# Side-chain replacements in a minibinder against a deaminase domain

The starting design is a helical minibinder of 93 residues, modelled against a CMP/dCMP-type deaminase domain-containing protein.

Starting design: DDDFSEEVLAAVRAVIRRLDRALEEHRRRYGPDAGERGPDRQLAADLYVGMYALVYYGRDEDAIRALLDRAIELARRGIITEEDLREVRDLVR

Target: MPNKKNRVSWTEYFMNIAHEVATRSTCSRKAVGAVIAREKTILSTGYNGSIKSADHCDDAGHEMENDHCVRTIHAEANAIVQAARHGIRIENSEIYVTASPCYDCFKMIANSGINKIYFGEFYRDERIIAHAKKLGIQLSDLSK

Here is the predicted structure of the unmutated complex.
């Protein structure tokens, strides 16, 4: 006998998958996951992680761990890079992120042709809001 | 689990190979001329992502310069726009 349940919306479905992707994070402070989808098909996924720099540290925007400068790749950037690695076109797609993108990640998302951004954490950057409006990129807060 | 940085670097190398194939194909079809095809938006995105990853995770000045040379040639051939080239240059500072 089939079990009748409420079906999750597509946006909730992909955000739930982004949360599952986040469980692979190598970042000790915050696990973030991202899913890129188009026409209900997953094109790529990514999670954030720390990359240890042996001899160099840029001060702005980077976090120190275990007394060493550690560079981190954001989940969004990783998902986009993995799509590029496999030659998967992501123009006119949407991205689901369990946090909200920083401005650098937003620029990468915009330059890749992604035109819908769903994020699951309250965050504001007025530069992102203004730039998304100018470019016609949808921003949707799913944190509720 | 500790393969994370190797996956990112492999992705950067794959992007570079794709850019080189695009330049080779364009050069073969049109010779020294830019040709009549419009810009390739996905290739522009791949270039930006590759440079971003290289600057933030590799910081190899020779590799950065080599990728920038590719960006300049892509722009000269009309495969990316001048705006695309400017954005890539801004990453390097």
């Amino acid at each position: 006998m089939p079990n009748k349940k409420n079906r999750v919306s597509w946006t909730e479905y992909f955000m739930n998958i982004a949360h599952e992707v986040a469980t692979r994070s190598t970042c000790s402070r915050k696990a973030v996951g991202a899913v890129i989808a188009r026409e209900k098909t997953i094109l790529s996924t990514g999670y954030n992680g720390s990359i240890k720099s042996a001899d160099h540290c840029d001060d702005a925007g980077h976090e120190m761990e275990n007394d060493h400068c550690v560079r981190t790749i954001h989940a969004e950037a990783n998902a986009i890079v993995q799509a590029a690695r496999h030659g998967i076109r992501i123009e006119n797609s949407e991205i689901y992120v369990t946090a909200s993108p920083c401005y650098d990640c937003f620029k990468m998302i915009a330059n890749s042709g992604i035109n819908k951004i769903y994020f699951g954490e309250f965050y504001r950057d007025e530069r992102i809001i203004a730039h998304a409006k100018k470019l016609g990129i949808q921003l949707s807060d799913l944190s509720k | 689990d500790d393969d994370f940085s190797e996956e990112v670097l492999a992705a950067v190398r794959a992007v570079i190979r794709r850019l080189d194939r695009a330049l080779e194909e364009h050069r073969r079809r049109y010779g020294p001329d830019a040709g009549e095809r419009g810009p390739d938006r996905q290739l522009a995105a791949d270039l930006y992502v590759g440079m971003y990853a290289l600057v933030y995770y590799g910081r190899d000045e020779d590799a950065i310069r080599a990728l920038l040379d590719r960006a300049i040639e892509l722009a000269r051939r009309g495969i990316i726009t001048e705006e695309d080239l400017r954005e890539v240059r801004d990453l390097v500072r």

The binder sits mainly on its first two helices. From helix 1, F4 lies against target Y47, N48, G49, I51, I73 and N78, while A11, A14, V15 and R18 follow the target helix carrying V81, A84 and R85. From helix 2, Y48, V49 and Y52 gather around target M108, and Y57 reaches target I51, T72 and I73.

All structures and binding effects described here come from prediction, not measurement. Each mutant is made from, and compared with, the best design so far, called the working design.

## V49T

Is V49T predicted to harm or help the complex?

Result: It helps greatly. In helix 2, binder V49 rests against target I80, V81 and M108. Threonine keeps these neighbours and adds target A84. Farther away, binder D2 gains a salt bridge to target R24 and a hydrogen bond to target Y47, and binder D3 bonds to the backbone of target K52, while binder E87 loses its bond to target N111.

Threonine has nearly valine's branched shape, so it may preserve the fit while letting the binder settle differently. The contacts show no specific role for its hydroxyl. This mutant becomes the working design.

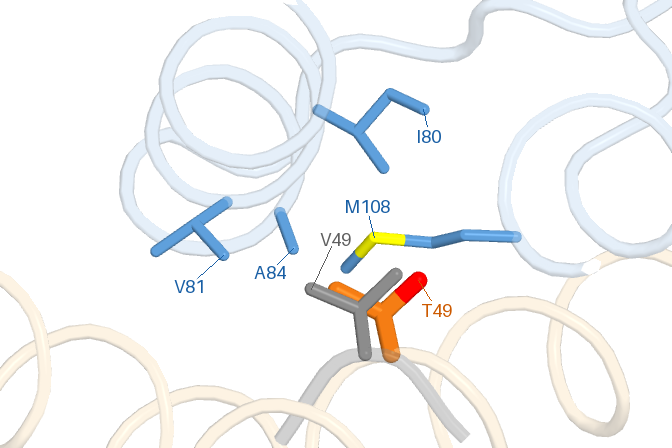
V49T beside target I80, V81, A84 and M108, with the old side chain gray, the new one orange and target residues blue. These views use one predicted model apiece and draw its polar contacts as dashes; the description keeps to bonds found in a majority of the models.

## F4P and R59E

Do F4P and R59E reduce the binder's predicted affinity?

Result: Yes, sharply. Binder F4, early in helix 1, touches target Y47, G49, I51, I73 and N78 and shares a backbone hydrogen bond with target S50. Proline only grazes this patch, and the hydrogen bonds from binder D2 and D3 disappear. In a binder loop, E59 gains a salt bridge to target R71 but lies near the like charge of target D59. The missing ring is a plausible cause, though neither replacement is tested alone.

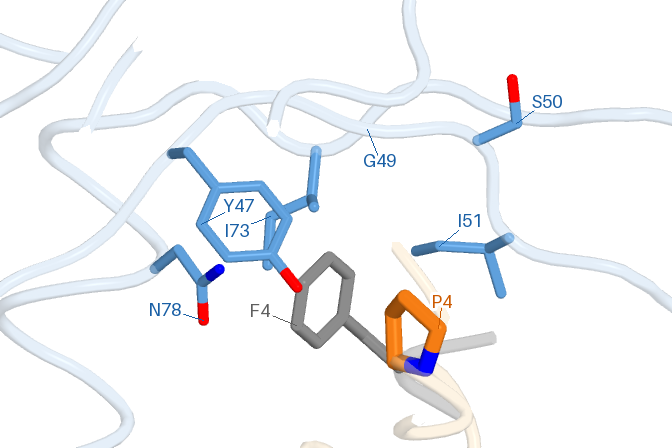
F4P with target Y47, G49, S50, I51, I73 and N78.

## D1V and D3N

Would adopting D1V and D3N improve predicted binding?

Result: No, it is a setback. At the binder's N-terminus, D1 only brushes target T26, and valine finds no lasting partner. Binder D3 lies against target K52 and bonds to its backbone, whereas asparagine does neither. Binder F4 also loses its hold on target S50 and N78, although binder E7 gains a bond to target Q82. Negative charge may help keep this end of the chain beside the target's lysine.

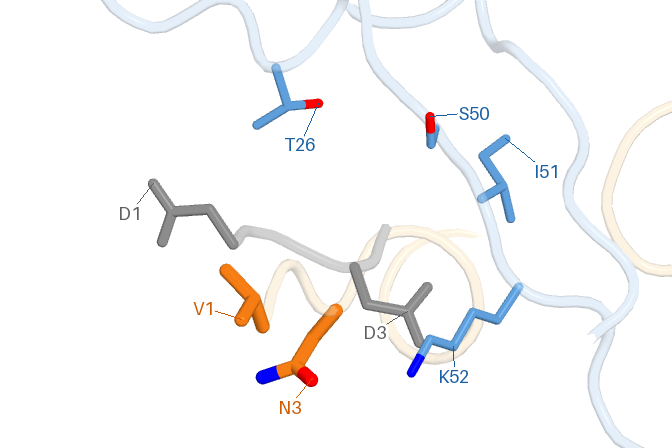
D1V and D3N with target T26, S50, I51 and K52.

## Y52D

Is Y52D harmful or helpful to the modelled complex?

Result: Very harmful. Binder Y52, in helix 2, lies against target M108, a favourable pairing of an aromatic ring with methionine. The aspartate mutant cannot be placed reliably on the target, so its contacts are unknown. A short, charged side chain probably both uncovers the methionine and is costly to bury beside it.

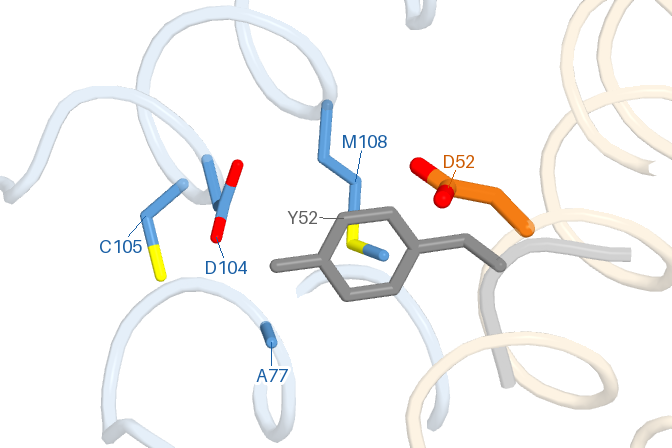
Y52D with target A77, D104, C105 and M108.

## Y57V

Does Y57V lower the expected affinity for the target?

Result: Yes, by a wide margin. From helix 2, binder Y57 spans target I51, I73 and A77, while valine reaches only I51. Binder Y52 and Y56 pick up new packing, but binder D3 and F4 lose their hydrogen bonds to the target backbone. Being hydrophobic appears insufficient here, as the patch seems to need the reach of a large side chain.

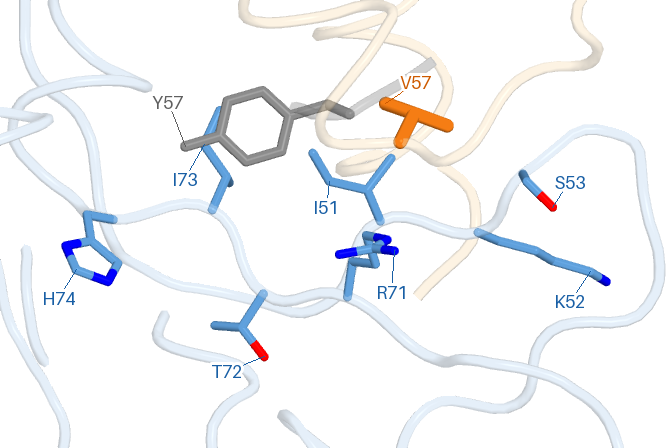
Y57V with target I51, K52, S53, R71, T72, I73 and H74.

## A10W

Would exchanging the working design for the A10W mutant improve predicted binding?

Result: No, it is a step back. Alanine and tryptophan at this helix 1 position both touch target R85, so the larger ring finds no new partner. Binder E7 and R59 gain polar links to target Q82 and D59, respectively, but binder A11 leaves target V81 and binder T49 leaves target M108. The extra bulk may prop the helices away from their central packing.

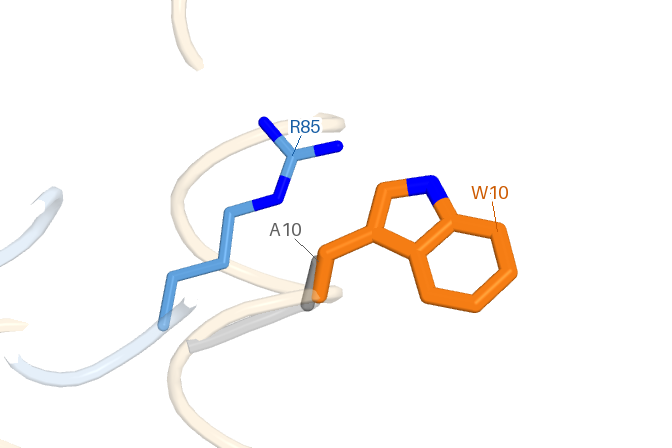
A10W with target R85.

## D46R and T49E

Are D46R and T49E expected to harm or help the complex?

Result: They harm it severely. In helix 2, binder D46 just skims target A84, while T49 nestles among target I80, V81, A84 and M108. No dependable binding arrangement emerges for the mutant. Glutamate would bring length and charge into a nonpolar site that accepts valine and threonine, a likely problem, although the arginine may contribute too.

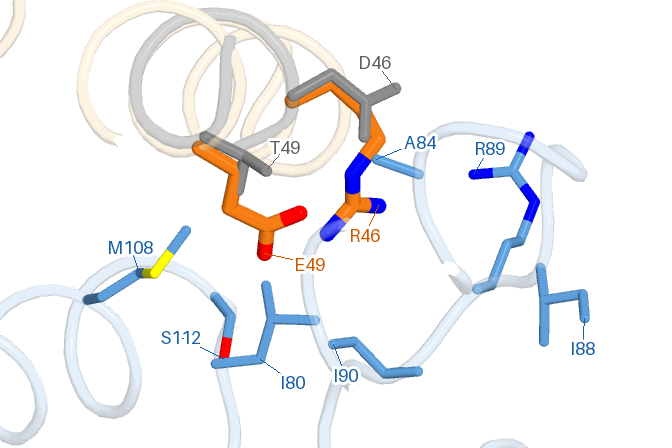
D46R and T49E laid onto the earlier design's pose, with target I80, A84, I88, R89, I90, M108 and S112.

## F4D and Q42W

Do F4D and Q42W reduce the computed affinity?

Result: Yes, they reduce it. Aspartate at binder position 4 keeps only target I51 from the broad patch that phenylalanine covers. Nearby, binder D2 and D3 lose their polar links to target R24, Y47 and K52. In helix 2, W42 leans on target R89 just as glutamine does. The lost contacts point toward position 4, without clearing the tryptophan.

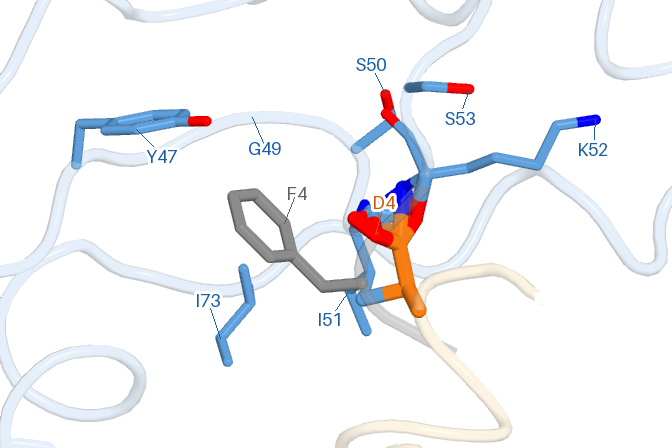
F4D with target Y47, G49, S50, I51, K52, S53 and I73.

## R59I

Would switching to R59I give a better predicted binder?

Result: No, it is a lateral change. Binder loop residue R59 makes only glancing contact with target D55 and H56, and isoleucine has no consistent partner. Binder F4 loses target I51 and binder Y56 loses a backbone hydrogen bond to target R71, at little apparent cost. The arginine seems to contribute little in this design, but with nothing gained, it stays.

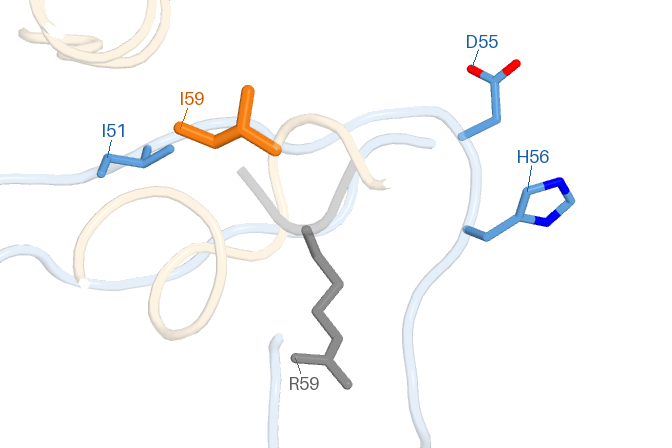
R59I with target I51, D55 and H56.

## F4Y and Y48V

Are F4Y and Y48V harmful or helpful in the predicted complex?

Result: Strongly harmful. Binder Y4 hydrogen-bonds to target Y47 and still touches target G49 and I73, but gives up target I51, N78 and the backbone bond to S50. In helix 2, binder Y48 covers target M108 and N111, whereas valine reaches only N111. Binder A45 also parts from target S112, and binder A10 from target R85. Both helices seem to loosen, and either replacement could be responsible.

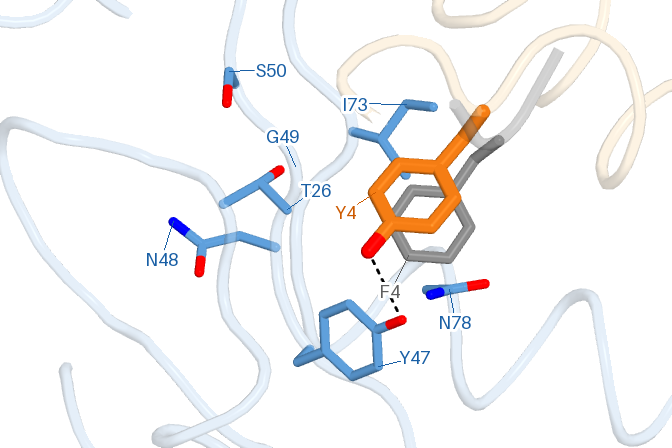
F4Y with target T26, Y47, N48, G49, S50, I73 and N78.

## E6P and V8I

Do E6P and V8I reduce the binder's predicted affinity?

Result: No, they raise it. In helix 1, binder V8 scarcely reaches target I51, I73 and V81. Isoleucine, one carbon larger, settles against I51 and I73. Binder E7 gains a hydrogen bond to target Q82 and a salt bridge to target R85, while binder F4 loses target I51.

Neither glutamate nor proline at binder position 6 holds on to the target, but proline can suit the first turn of a helix. The gain may reflect fuller packing, a steadier helix start or both. The pair joins V49T in the working design.

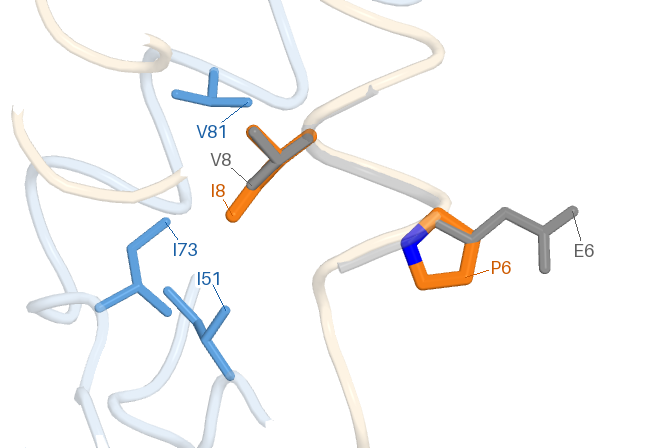
E6P and V8I with target I51, I73 and V81.

## A14D and R18Q

Would taking on A14D and R18Q improve modelled binding?

Result: No, it is a major setback. Along helix 1, binder A14 sits against target R85, and binder R18 donates a hydrogen bond to the backbone of target A84. The mutant's placement is too uncertain to read contacts from. Aspartate might seem a natural partner for the target's arginine, but it could crowd a close fit, and glutamine may fall short of the backbone. The two effects cannot be separated.

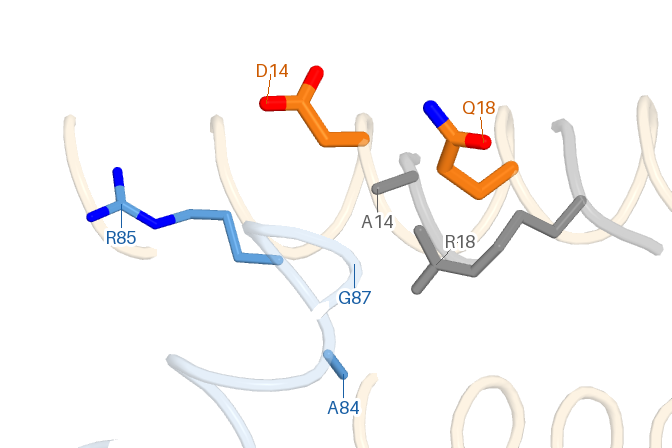
A14D and R18Q laid onto the earlier design's pose, with target A84, R85 and G87.

## Y48Q and R59M

Are Y48Q and R59M predicted to hurt or help binding?

Result: They hurt it badly. Glutamine at binder position 48 loses target M108 and hardly meets target N111, and binder Y52 and Y56 slip off target D104. In the current working design, binder R59 rests on target H56 with a backbone hydrogen bond, contacts that methionine lacks. The earlier tolerance of R59I makes the missing ring the likelier cause, though the loop was less engaged then.

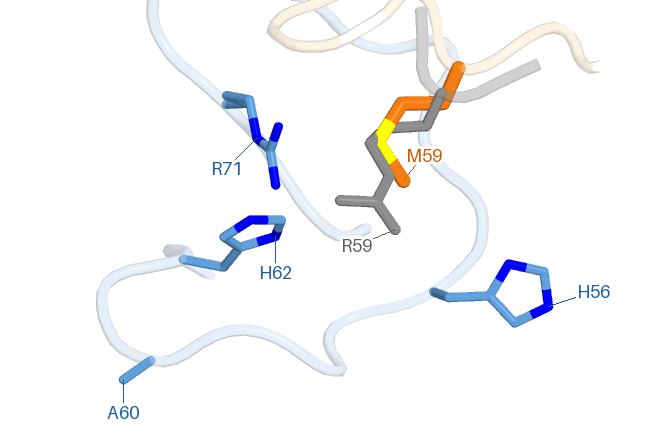
R59M with target H56, A60, H62 and R71.

## F4E and S5Q

Do F4E and S5Q weaken the expected affinity?

Result: Yes, they weaken it. Binder E4 retains target Y47, G49, I73 and the backbone bond to S50, and adds a hydrogen bond to Y47, but loses target N78. Binder Q5 lies against target I51, which serine only grazes. Meanwhile, binder D2 loses its own bond to target Y47, and packing on target R85 and D104 thins. Glutamate may cover this surface less well than a flat ring, though the glutamine's share is unknown.

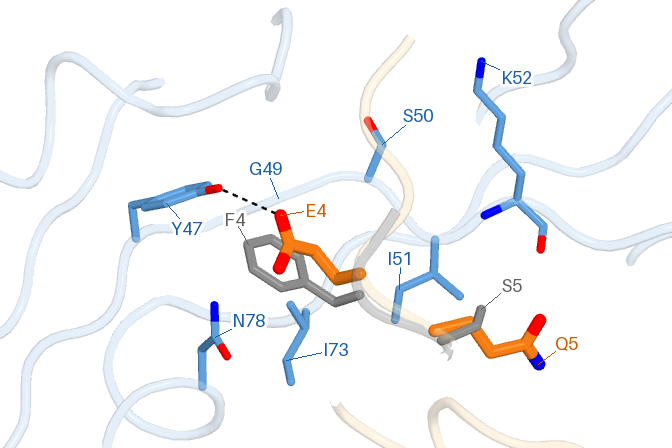
F4E and S5Q with target Y47, G49, S50, I51, K52, I73 and N78.

## D2P

Would the D2P mutant be a predicted improvement on the working design?

Result: No, a setback. In the N-terminal loop, binder D2 forms a salt bridge with target R24 and both touches and hydrogen-bonds to target Y47. Proline instead rests on target T26, as does binder D1. That packing apparently cannot make up for a carboxylate matched to a positive charge and a hydrogen-bond donor.

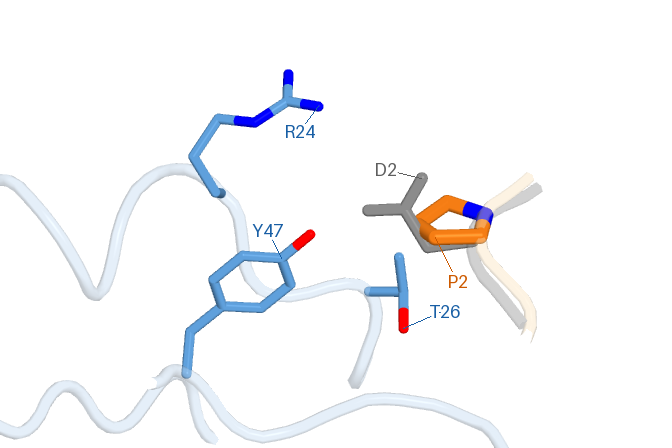
D2P with target R24, T26 and Y47.

## A45V and D46N

Are A45V and D46N harmful or helpful to the computed complex?

Result: Very harmful. In helix 2, binder A45 sits against target S112, and binder D46 lightly touches target A84. The mutant has no trustworthy bound position, so contacts cannot explain the loss. Valine may be too wide for the space and favours helices less than alanine does. The aspartate's charge could matter as well, since both mutants that remove it fare poorly.

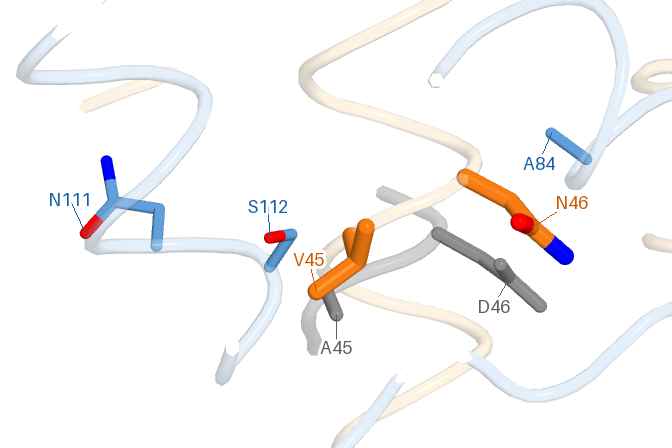
A45V and D46N laid onto the earlier design's pose, with target A84, N111 and S112.

## E7D

Does E7D reduce the predicted affinity?

Result: Yes, it reduces it. From helix 1, binder E7 lies along target R85, pairs with its charge and hydrogen-bonds to target Q82. Aspartate keeps only the salt bridge. Binder D2 also loses its bond to target Y47, and binder D3 lets go of target K52. Since the charge is unchanged, glutamate's extra reach is probably what matters.

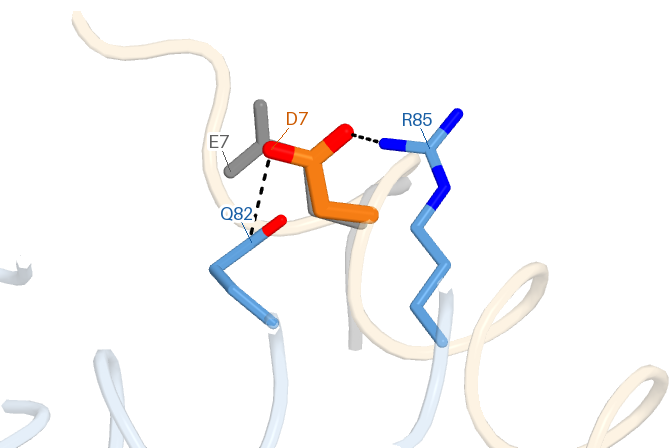
E7D with target Q82 and R85.

## The design with V49T, E6P and V8I

The best design overall carries V49T, E6P and V8I. It is predicted to bind far better than the starting design, and its interface is modelled with confidence.

Final sequence: DDDFSPEILAAVRAVIRRLDRALEEHRRRYGPDAGERGPDRQLAADLYTGMYALVYYGRDEDAIRALLDRAIELARRGIITEEDLREVRDLVR

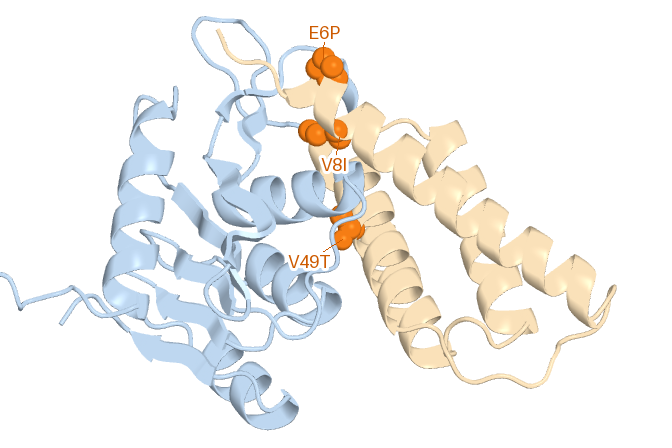
The whole final complex, with the target pale blue, the binder pale orange and side chains that differ from the start as orange spheres.

## What this target wants from a binder

On binder helix 2, the predictions favour large aromatic side chains around a compact centre. Y52 covers target M108, and Y57 spans target I51, I73 and A77. Y48 also appears valuable against target M108, though only paired replacements test it. At binder position 49, small, uncharged threonine is preferred to valine among target I80, V81, A84 and M108.

On helix 1, they favour F4 against target Y47, G49 and I73, and I8 against target I51 and I73 with P6 nearby, all on evidence from paired replacements. Acidic binder residues suit the surrounding polar sites: D2 for target R24 and Y47, probably D3 for target K52, and the longer E7 for target Q82 and R85.

The predictions argue against shrinking the interface tyrosines, bringing charge into the nonpolar centre or adding a bulky ring at binder position 10. More tentatively, they favour keeping binder A14 and A45 small and retaining R18 and D46. An added hydrogen bond or salt bridge does not by itself signal better predicted binding, because several mutants gain one, lose packing elsewhere and fare worse.